# Nanobody designs against a Mesorhizobium soli DUF982 protein

The target is a DUF982 domain-containing protein from Mesorhizobium soli.

Target sequence: MTNKRFEQPIAIFVGLGFPRNVDNVWEAYEALVEWNGNRGPMHLMALNLCRNALTNDADIKAAYIAFRAFARSRGILVPDPISGSTMEAAEEWLAA

Starting nanobody, numbered sequentially along the chain: QVQLVESGGGLVQAGGSLRLSCAASGFTIRDYPMYWYRQAPGKEREWVAAIENDEDIAEYADSVKGRFTISRDNAKNTVYLQMNSLKPEDTAVYYCYVFYDQDYWGQGTQVTVSA

In silico complex, binder last:
Amino acid sequence: MTNKRFEQPIAIFVGLGFPRNVDNVWEAYEALVEWNGNRGPMHLMALNLCRNALTNDADIKAAYIAFRAFARSRGILVPDPISGSTMEAAEEWLAA
Amino acid sequence: QVQLVESGGGLVQAGGSLRLSCAASGFTIRDYPMYWYRQAPGKEREWVAAIENDEDIAEYADSVKGRFTISRDNAKNTVYLQMNSLKPEDTAVYYCYVFYDQDYWGQGTQVTVSA
């Protein structure tokens, strides 16, 4: 799934606060669909804008802003996005 | 009641500049990301720019990046779109948009760029 990529990943806390990168609209949409927390206005906005981006690449950046706003509203946004190499290192550490 | 009112459109020659304003009422823009869209005659509405609610992180459509700047003034409850180096293809009605509890659109402001 290299299509629909964000220019920068959105890092979020998952589960016990372990950070994970969201690299594209498909991953953002999946997180929103699977979301078990509060599904208020920010969740609905993010779903709508991500859905638009799934059908039109011109909307990817709008979805990026919407998903960041959602993550911040839920208290799961990591202020500095985790780079791919940092995420790989963390995954290796966990696998060990 | 939530309302968005755009202003600042007009007729300008190619290479010129305009600044659009979107005055919001019924909610505070501090808590919501804000968006600009545009629609040329016979075309579908397209996204132009977005600014995040808590930081000055902004994103732009490729066709306007480097020429347009979105900004906000939370004290005035207003969002701006500074448009520089305007081209005839920027001719459109420009709309302010927010999702507060549903979709809200302004009435739009016409921008016409002559060759």

All structures and binding outcomes here are computed, and none has been measured.

## The CDRs and the target's helices

Summary for P33R: a large predicted setback. In the parent, CDR1 residue Pro33 rests against the target's Met42, Met45 and Ala69, whereas the arginine design has no reliable pose. A long, charged side chain probably suits this nonpolar patch poorly.

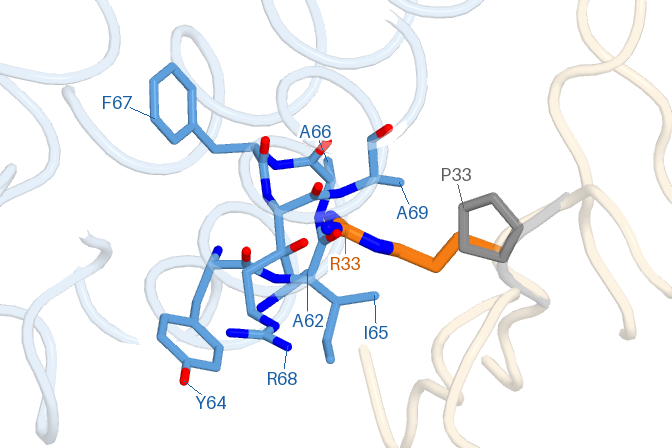
P33R laid onto the parent's pose near target Ile65, Ala66 and Ala69, with the old side chain gray, the new one orange and target residues blue. The close-ups each come from a single predicted structure, whose polar contacts are dashed; the description keeps to bonds found in a majority of the models.

Following F99R, the target is expected to be bound far less well than by the parent. Phe99 in CDR3 covers target Leu44 and Met45, and with arginine there the complex cannot be modelled with confidence. Burying a charge against these hydrophobic residues is likely costly.

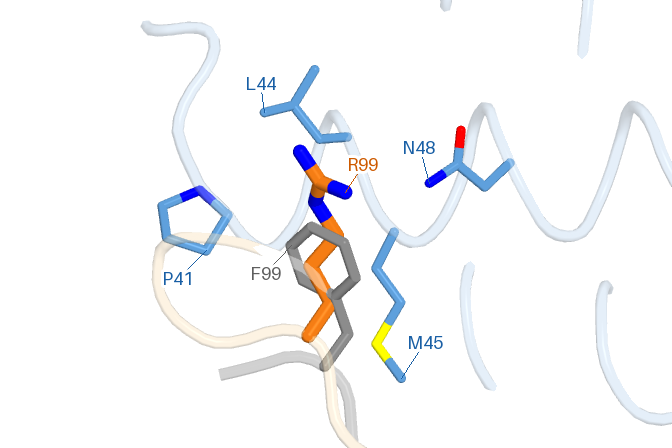
F99R beside target Leu44 and Met45.

Upon E55Y, the complex is predicted to form about as readily. Glu55 in CDR2 makes salt bridges with target Arg68 and Arg72, while tyrosine only lies against Arg72. Either the bridges add little or the ring makes up for them, and the parent stays.

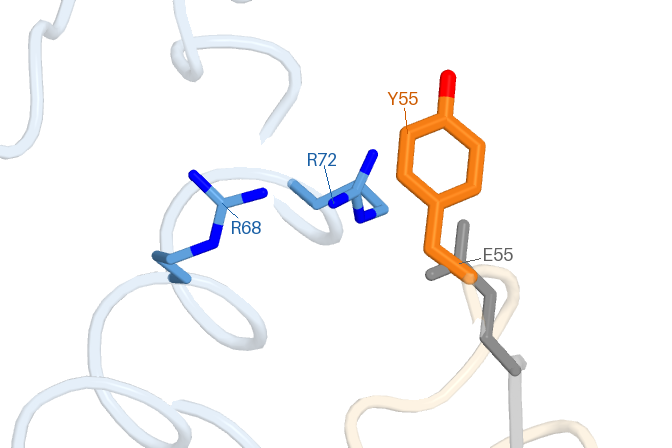
E55Y with target Arg68 and Arg72.

Y35E with E59K is a large predicted setback. The binder's Tyr35 touches target Leu49 and Ala62 and hydrogen-bonds to the backbone of Ala62 and Ala66, while its Glu59 lies along target Lys61, Tyr64 and Ile65. No dependable pose remains, and either substitution could be responsible.

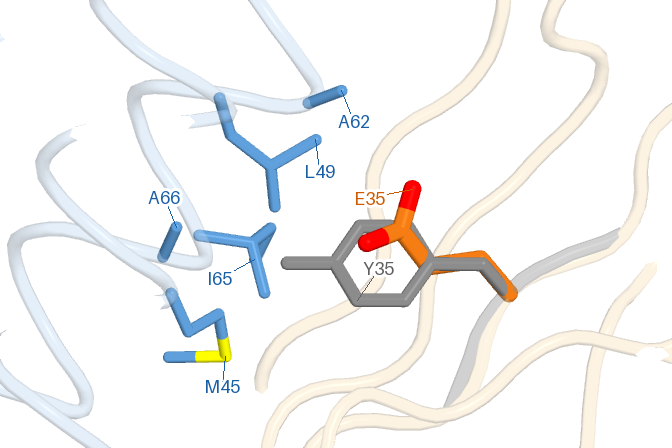
Y35E laid onto the parent's pose near target Leu49, Ala62 and Ala66.

Following F99M, the target should be bound about as well, by prediction, as by the parent. Methionine covers target Leu44 and Met45 just as phenylalanine does, which suggests that nonpolar bulk matters more here than an aromatic ring. Phe99 is kept.

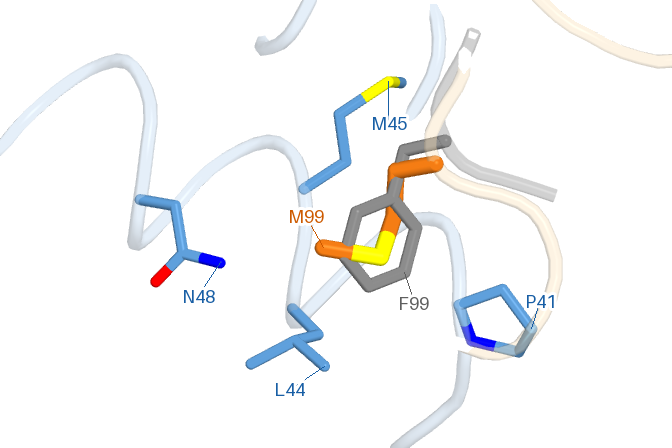
F99M beside target Leu44 and Met45.

Upon Y35I, the modelled complex forms far less readily, and no convincing pose emerges. Isoleucine is hydrophobic, but it lacks tyrosine's reach toward target Leu49 and Ala62 and has no hydroxyl to offer the helix backbone. Both differences may matter.

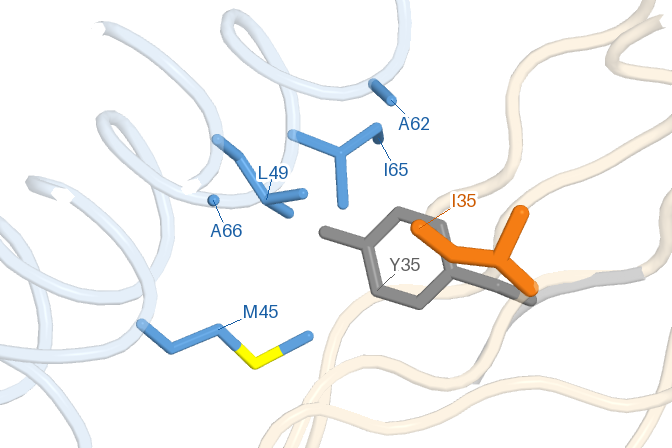
Y35I among target Leu49, Ala62 and Ala66.

## CDR2 and the target's charged residues

Summary for D54N: a neutral change in predicted binding. The binder's Asp54 only grazes target Arg72, and asparagine makes no lasting contact. This charge seems to contribute little, and the substitution is not kept.

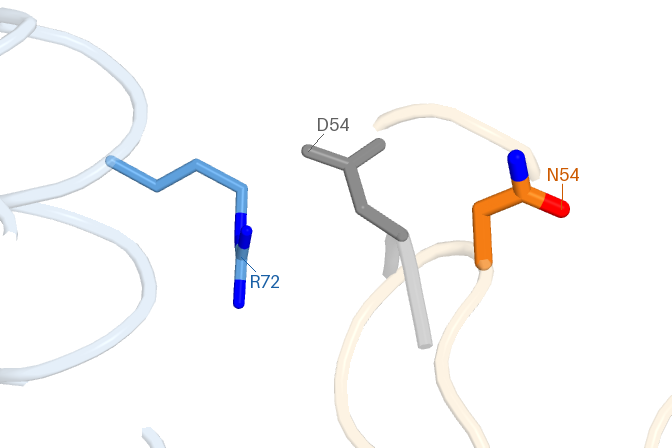
D54N near target Arg72.

Following E59I, predicted binding is far worse than the parent's. The binder's Glu59 lies against target Lys61, Tyr64 and Ile65, close to the like charge of Glu7. Isoleucine would remove that repulsion, yet the design has no trustworthy pose. The acid may be more useful near the target's basic residues than it is harmful near Glu7.

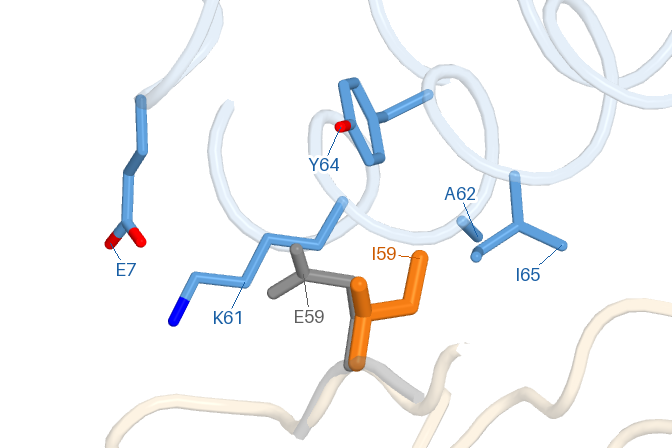
E59I laid onto the parent's pose near target Glu7, Lys61, Tyr64 and Ile65.

Upon N53D, the complex is predicted to form more readily. The binder's Asn53 merely brushes target Ala69 and Arg72, whereas aspartate settles against Arg72 and forms a salt bridge with it. The binder's Glu55 loses its bridges to Arg68 and Arg72, so the new pairing appears to be the more useful arrangement. This design becomes the parent.

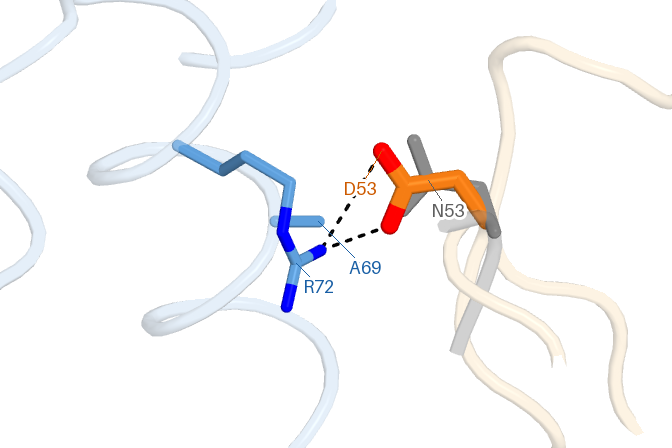
N53D with target Ala69 and Arg72.

Together, D53Y and D103T make a neutral change in the prediction. The binder's Tyr53 stays against target Arg72 without the salt bridge, and Thr103 in CDR3 gives up the aspartate's faint contact with target Asn48. Binder Glu52 now reaches target Ala69 and binder Ile57 reaches Arg68, perhaps offsetting the losses. Neither substitution is carried forward.

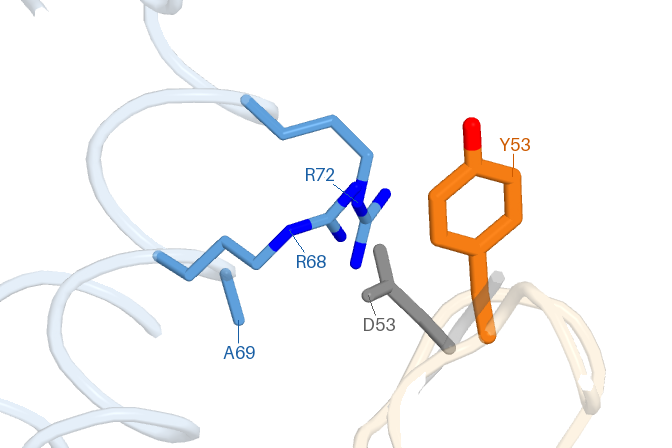
D53Y with target Arg68, Ala69 and Arg72.

## CDR1 and neighbouring CDR2 positions

Following D31I, the target is expected to be bound less well than by the parent. Aspartate and isoleucine at this CDR1 position both just skim target Met42, so the contacts do not explain the decline.

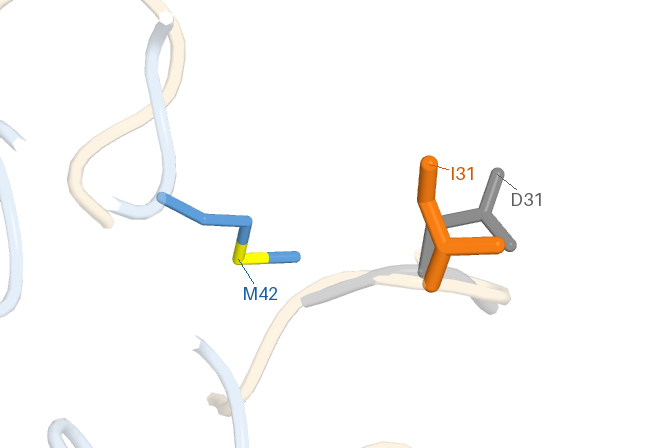
D31I near target Met42.

Upon Y35R with E52L, the complex is predicted to form far less readily and has no reliable pose. The pair replaces the binder's ring at target Leu49 and Ala62 with a charge, and removes the acid that bridges target Arg68 and Arg72. Both are plausible causes, and this design cannot separate them.

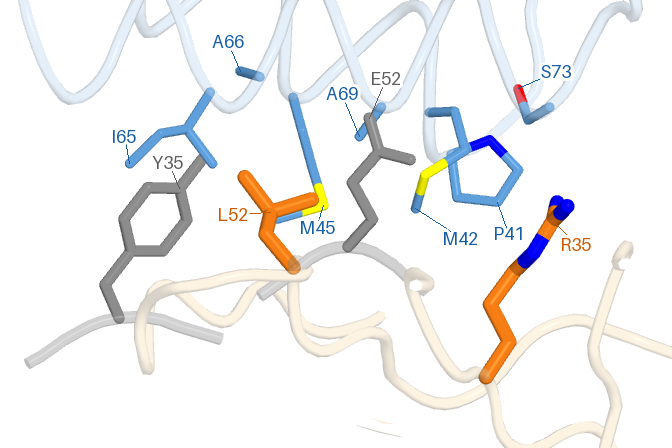
E52L and Y35R near target Met45, Ile65, Ala66 and Ala69.

Summary for I51L: a neutral change in modelled binding. Either side chain at this CDR2 position has only marginal contact with target Ile65, so the exchange probably goes unnoticed by the target. The parent stays.

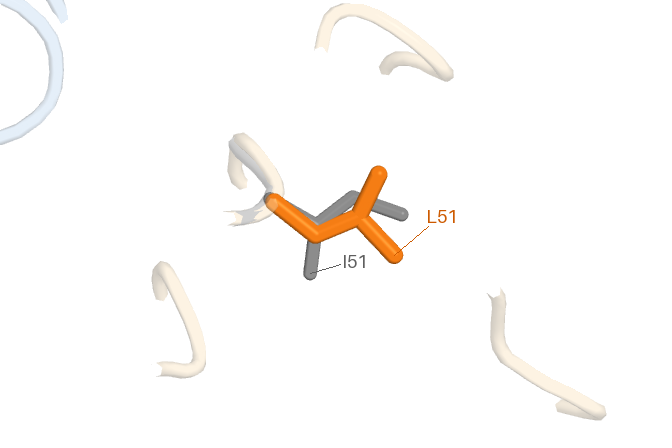
I51L, with no target residue close enough to be drawn.

Following D31I with P33I, the target is predicted to be bound better than by the parent. The pose shifts. Binder position 31 moves from the edge of target Met42 onto Pro41, and position 33 leaves Met42, Met45 and Ala69 for Ile65 and Ala66.

Other binder residues follow: Tyr32 trades target Met42 for Met45, Trp47 trades Ala62 for Ile65, Glu52 gains Ala69, and Tyr35 loses its hydrogen bond to Ala66. Since D31I alone does worse on the same parent, the gain seems to need Ile33, although P33I is not tested alone. Both substitutions are carried forward.

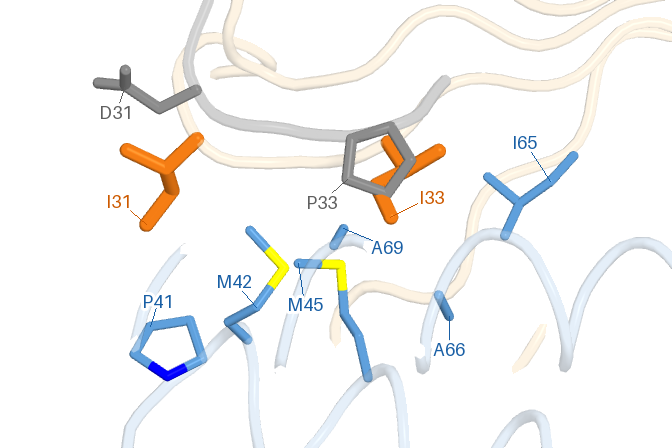
P33I and D31I with target Pro41, Met42, Ile65 and Ala66.

## Around target Ile65, Leu49 and Met42

Upon E59Q, the modelled complex forms less readily. In the shifted parent, the binder's Glu59 touches target Ile65 and makes a salt bridge with Arg68, and glutamine keeps only Ile65. Binder Glu52 also loses its bridge to Arg68, and binder Asp62 comes near the like charge of target Glu7. Because glutamine is so similar in shape, the missing charge is the likely cause.

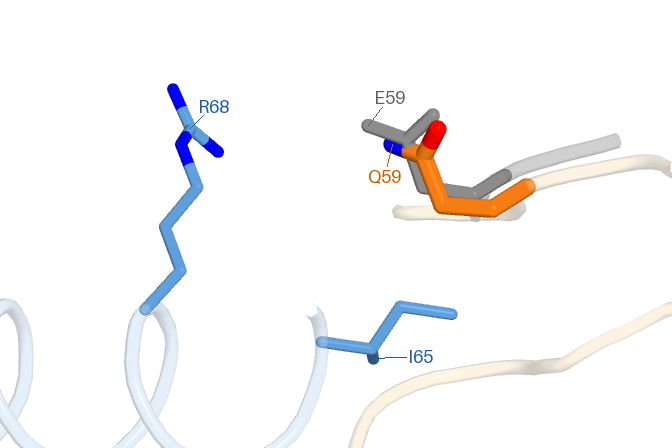
E59Q with target Ile65 and Arg68.

Summary for Y97H: a predicted improvement. Tyr97 in CDR3 presses on target Leu49, while the smaller histidine hardly reaches it, and binder Glu52 loses contact with target Ala69. These losses do not account for the gain. The design becomes the parent.

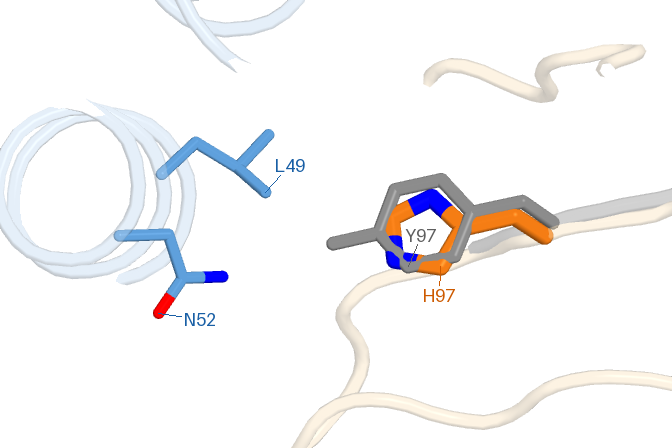
Y97H near target Leu49 and Asn52.

Following A50L, the target is expected to be bound far less well. Ala50 in CDR2 sits directly against target Ile65, and the leucine design cannot be placed with confidence. There is probably no room for a larger side chain.

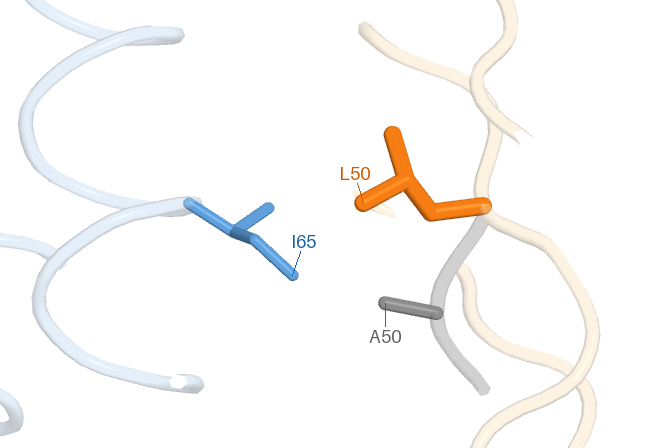
A50L beside target Ile65.

Upon Y35W, the complex is predicted to form far less readily. Tryptophan still meets target Leu49, Ala62 and Ile65, but the hydrogen bond to the Ala62 backbone disappears. Binder Ile31, Tyr32 and Ile33 also come away from target Pro41, Met45 and Ile65, respectively. The larger ring may be prying CDR1 off the surface.

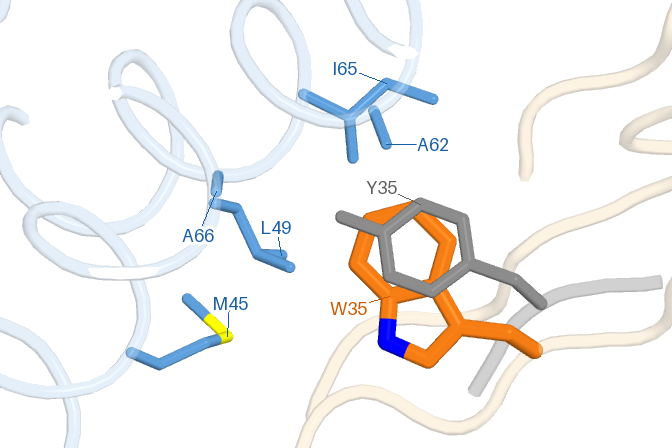
Y35W among target Leu49, Ala62 and Ile65.

Summary for D53S: a neutral change in predicted binding. In this parent, the binder's Asp53 no longer pairs with target Arg72 and only grazes Met42, and serine makes no persistent contact. The aspartate's earlier role seems to have lapsed as the pose changed, but it is kept.

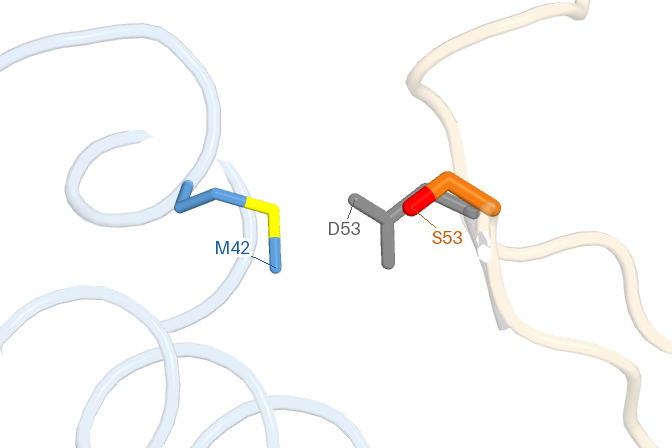
D53S near target Met42.

## The whole interface

The best design carries D31I, P33I, N53D and Y97H. It is predicted to bind far better than the starting nanobody, and its interface is modelled with confidence.

Final sequence: QVQLVESGGGLVQAGGSLRLSCAASGFTIRIYIMYWYRQAPGKEREWVAAIEDDEDIAEYADSVKGRFTISRDNAKNTVYLQMNSLKPEDTAVYYCHVFYDQDYWGQGTQVTVSA

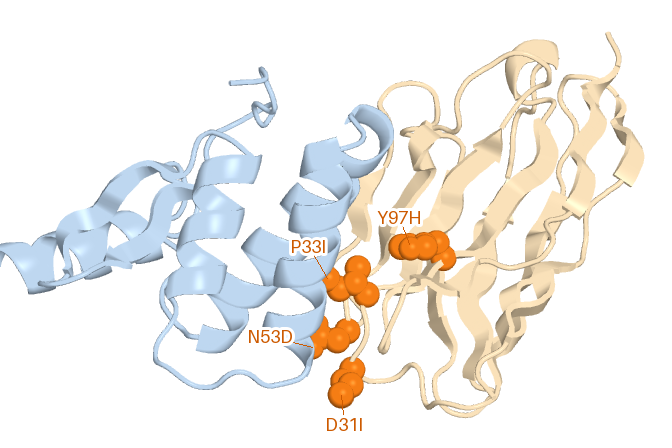
The final complex, with the target pale blue, the binder pale orange and side chains that differ from the start as orange spheres.

## What the target wants from a binder

The predictions favor close nonpolar contact with the target's helices. Binder Ile31 and Tyr32 cover target Pro41 and Met45, while Ile33, Trp47 and the small Ala50 gather around target Ile65. Binder Tyr35 spans target Leu49, Ala62 and Ile65 and hydrogen-bonds to the Ala62 backbone, and every design that replaces it fares far worse. Position 99 needs a sizeable hydrophobic side chain, phenylalanine or methionine, against target Leu44 and Met45. Histidine is favored over tyrosine at 97, for unclear reasons.

Around this core, the models favor acids facing the target's arginines: binder Glu52 pairs with Arg68 and Arg72, and Glu59 with Arg68. Binder Arg45 also bridges to target Asp59, and binder Asp103 hydrogen-bonds to target Asn52, though neither contact is tested in the final pose. Binder positions 51, 53, 54 and 55 each tolerate some change in the parents where they are tried.

The predictions argue against arginine at binder positions 33 and 99, extra bulk at 50, replacing Tyr35 and removing the charge at 59. Isoleucine at 31 is favored only in company with Ile33, so a substitution is best judged in the pose that its neighbours create.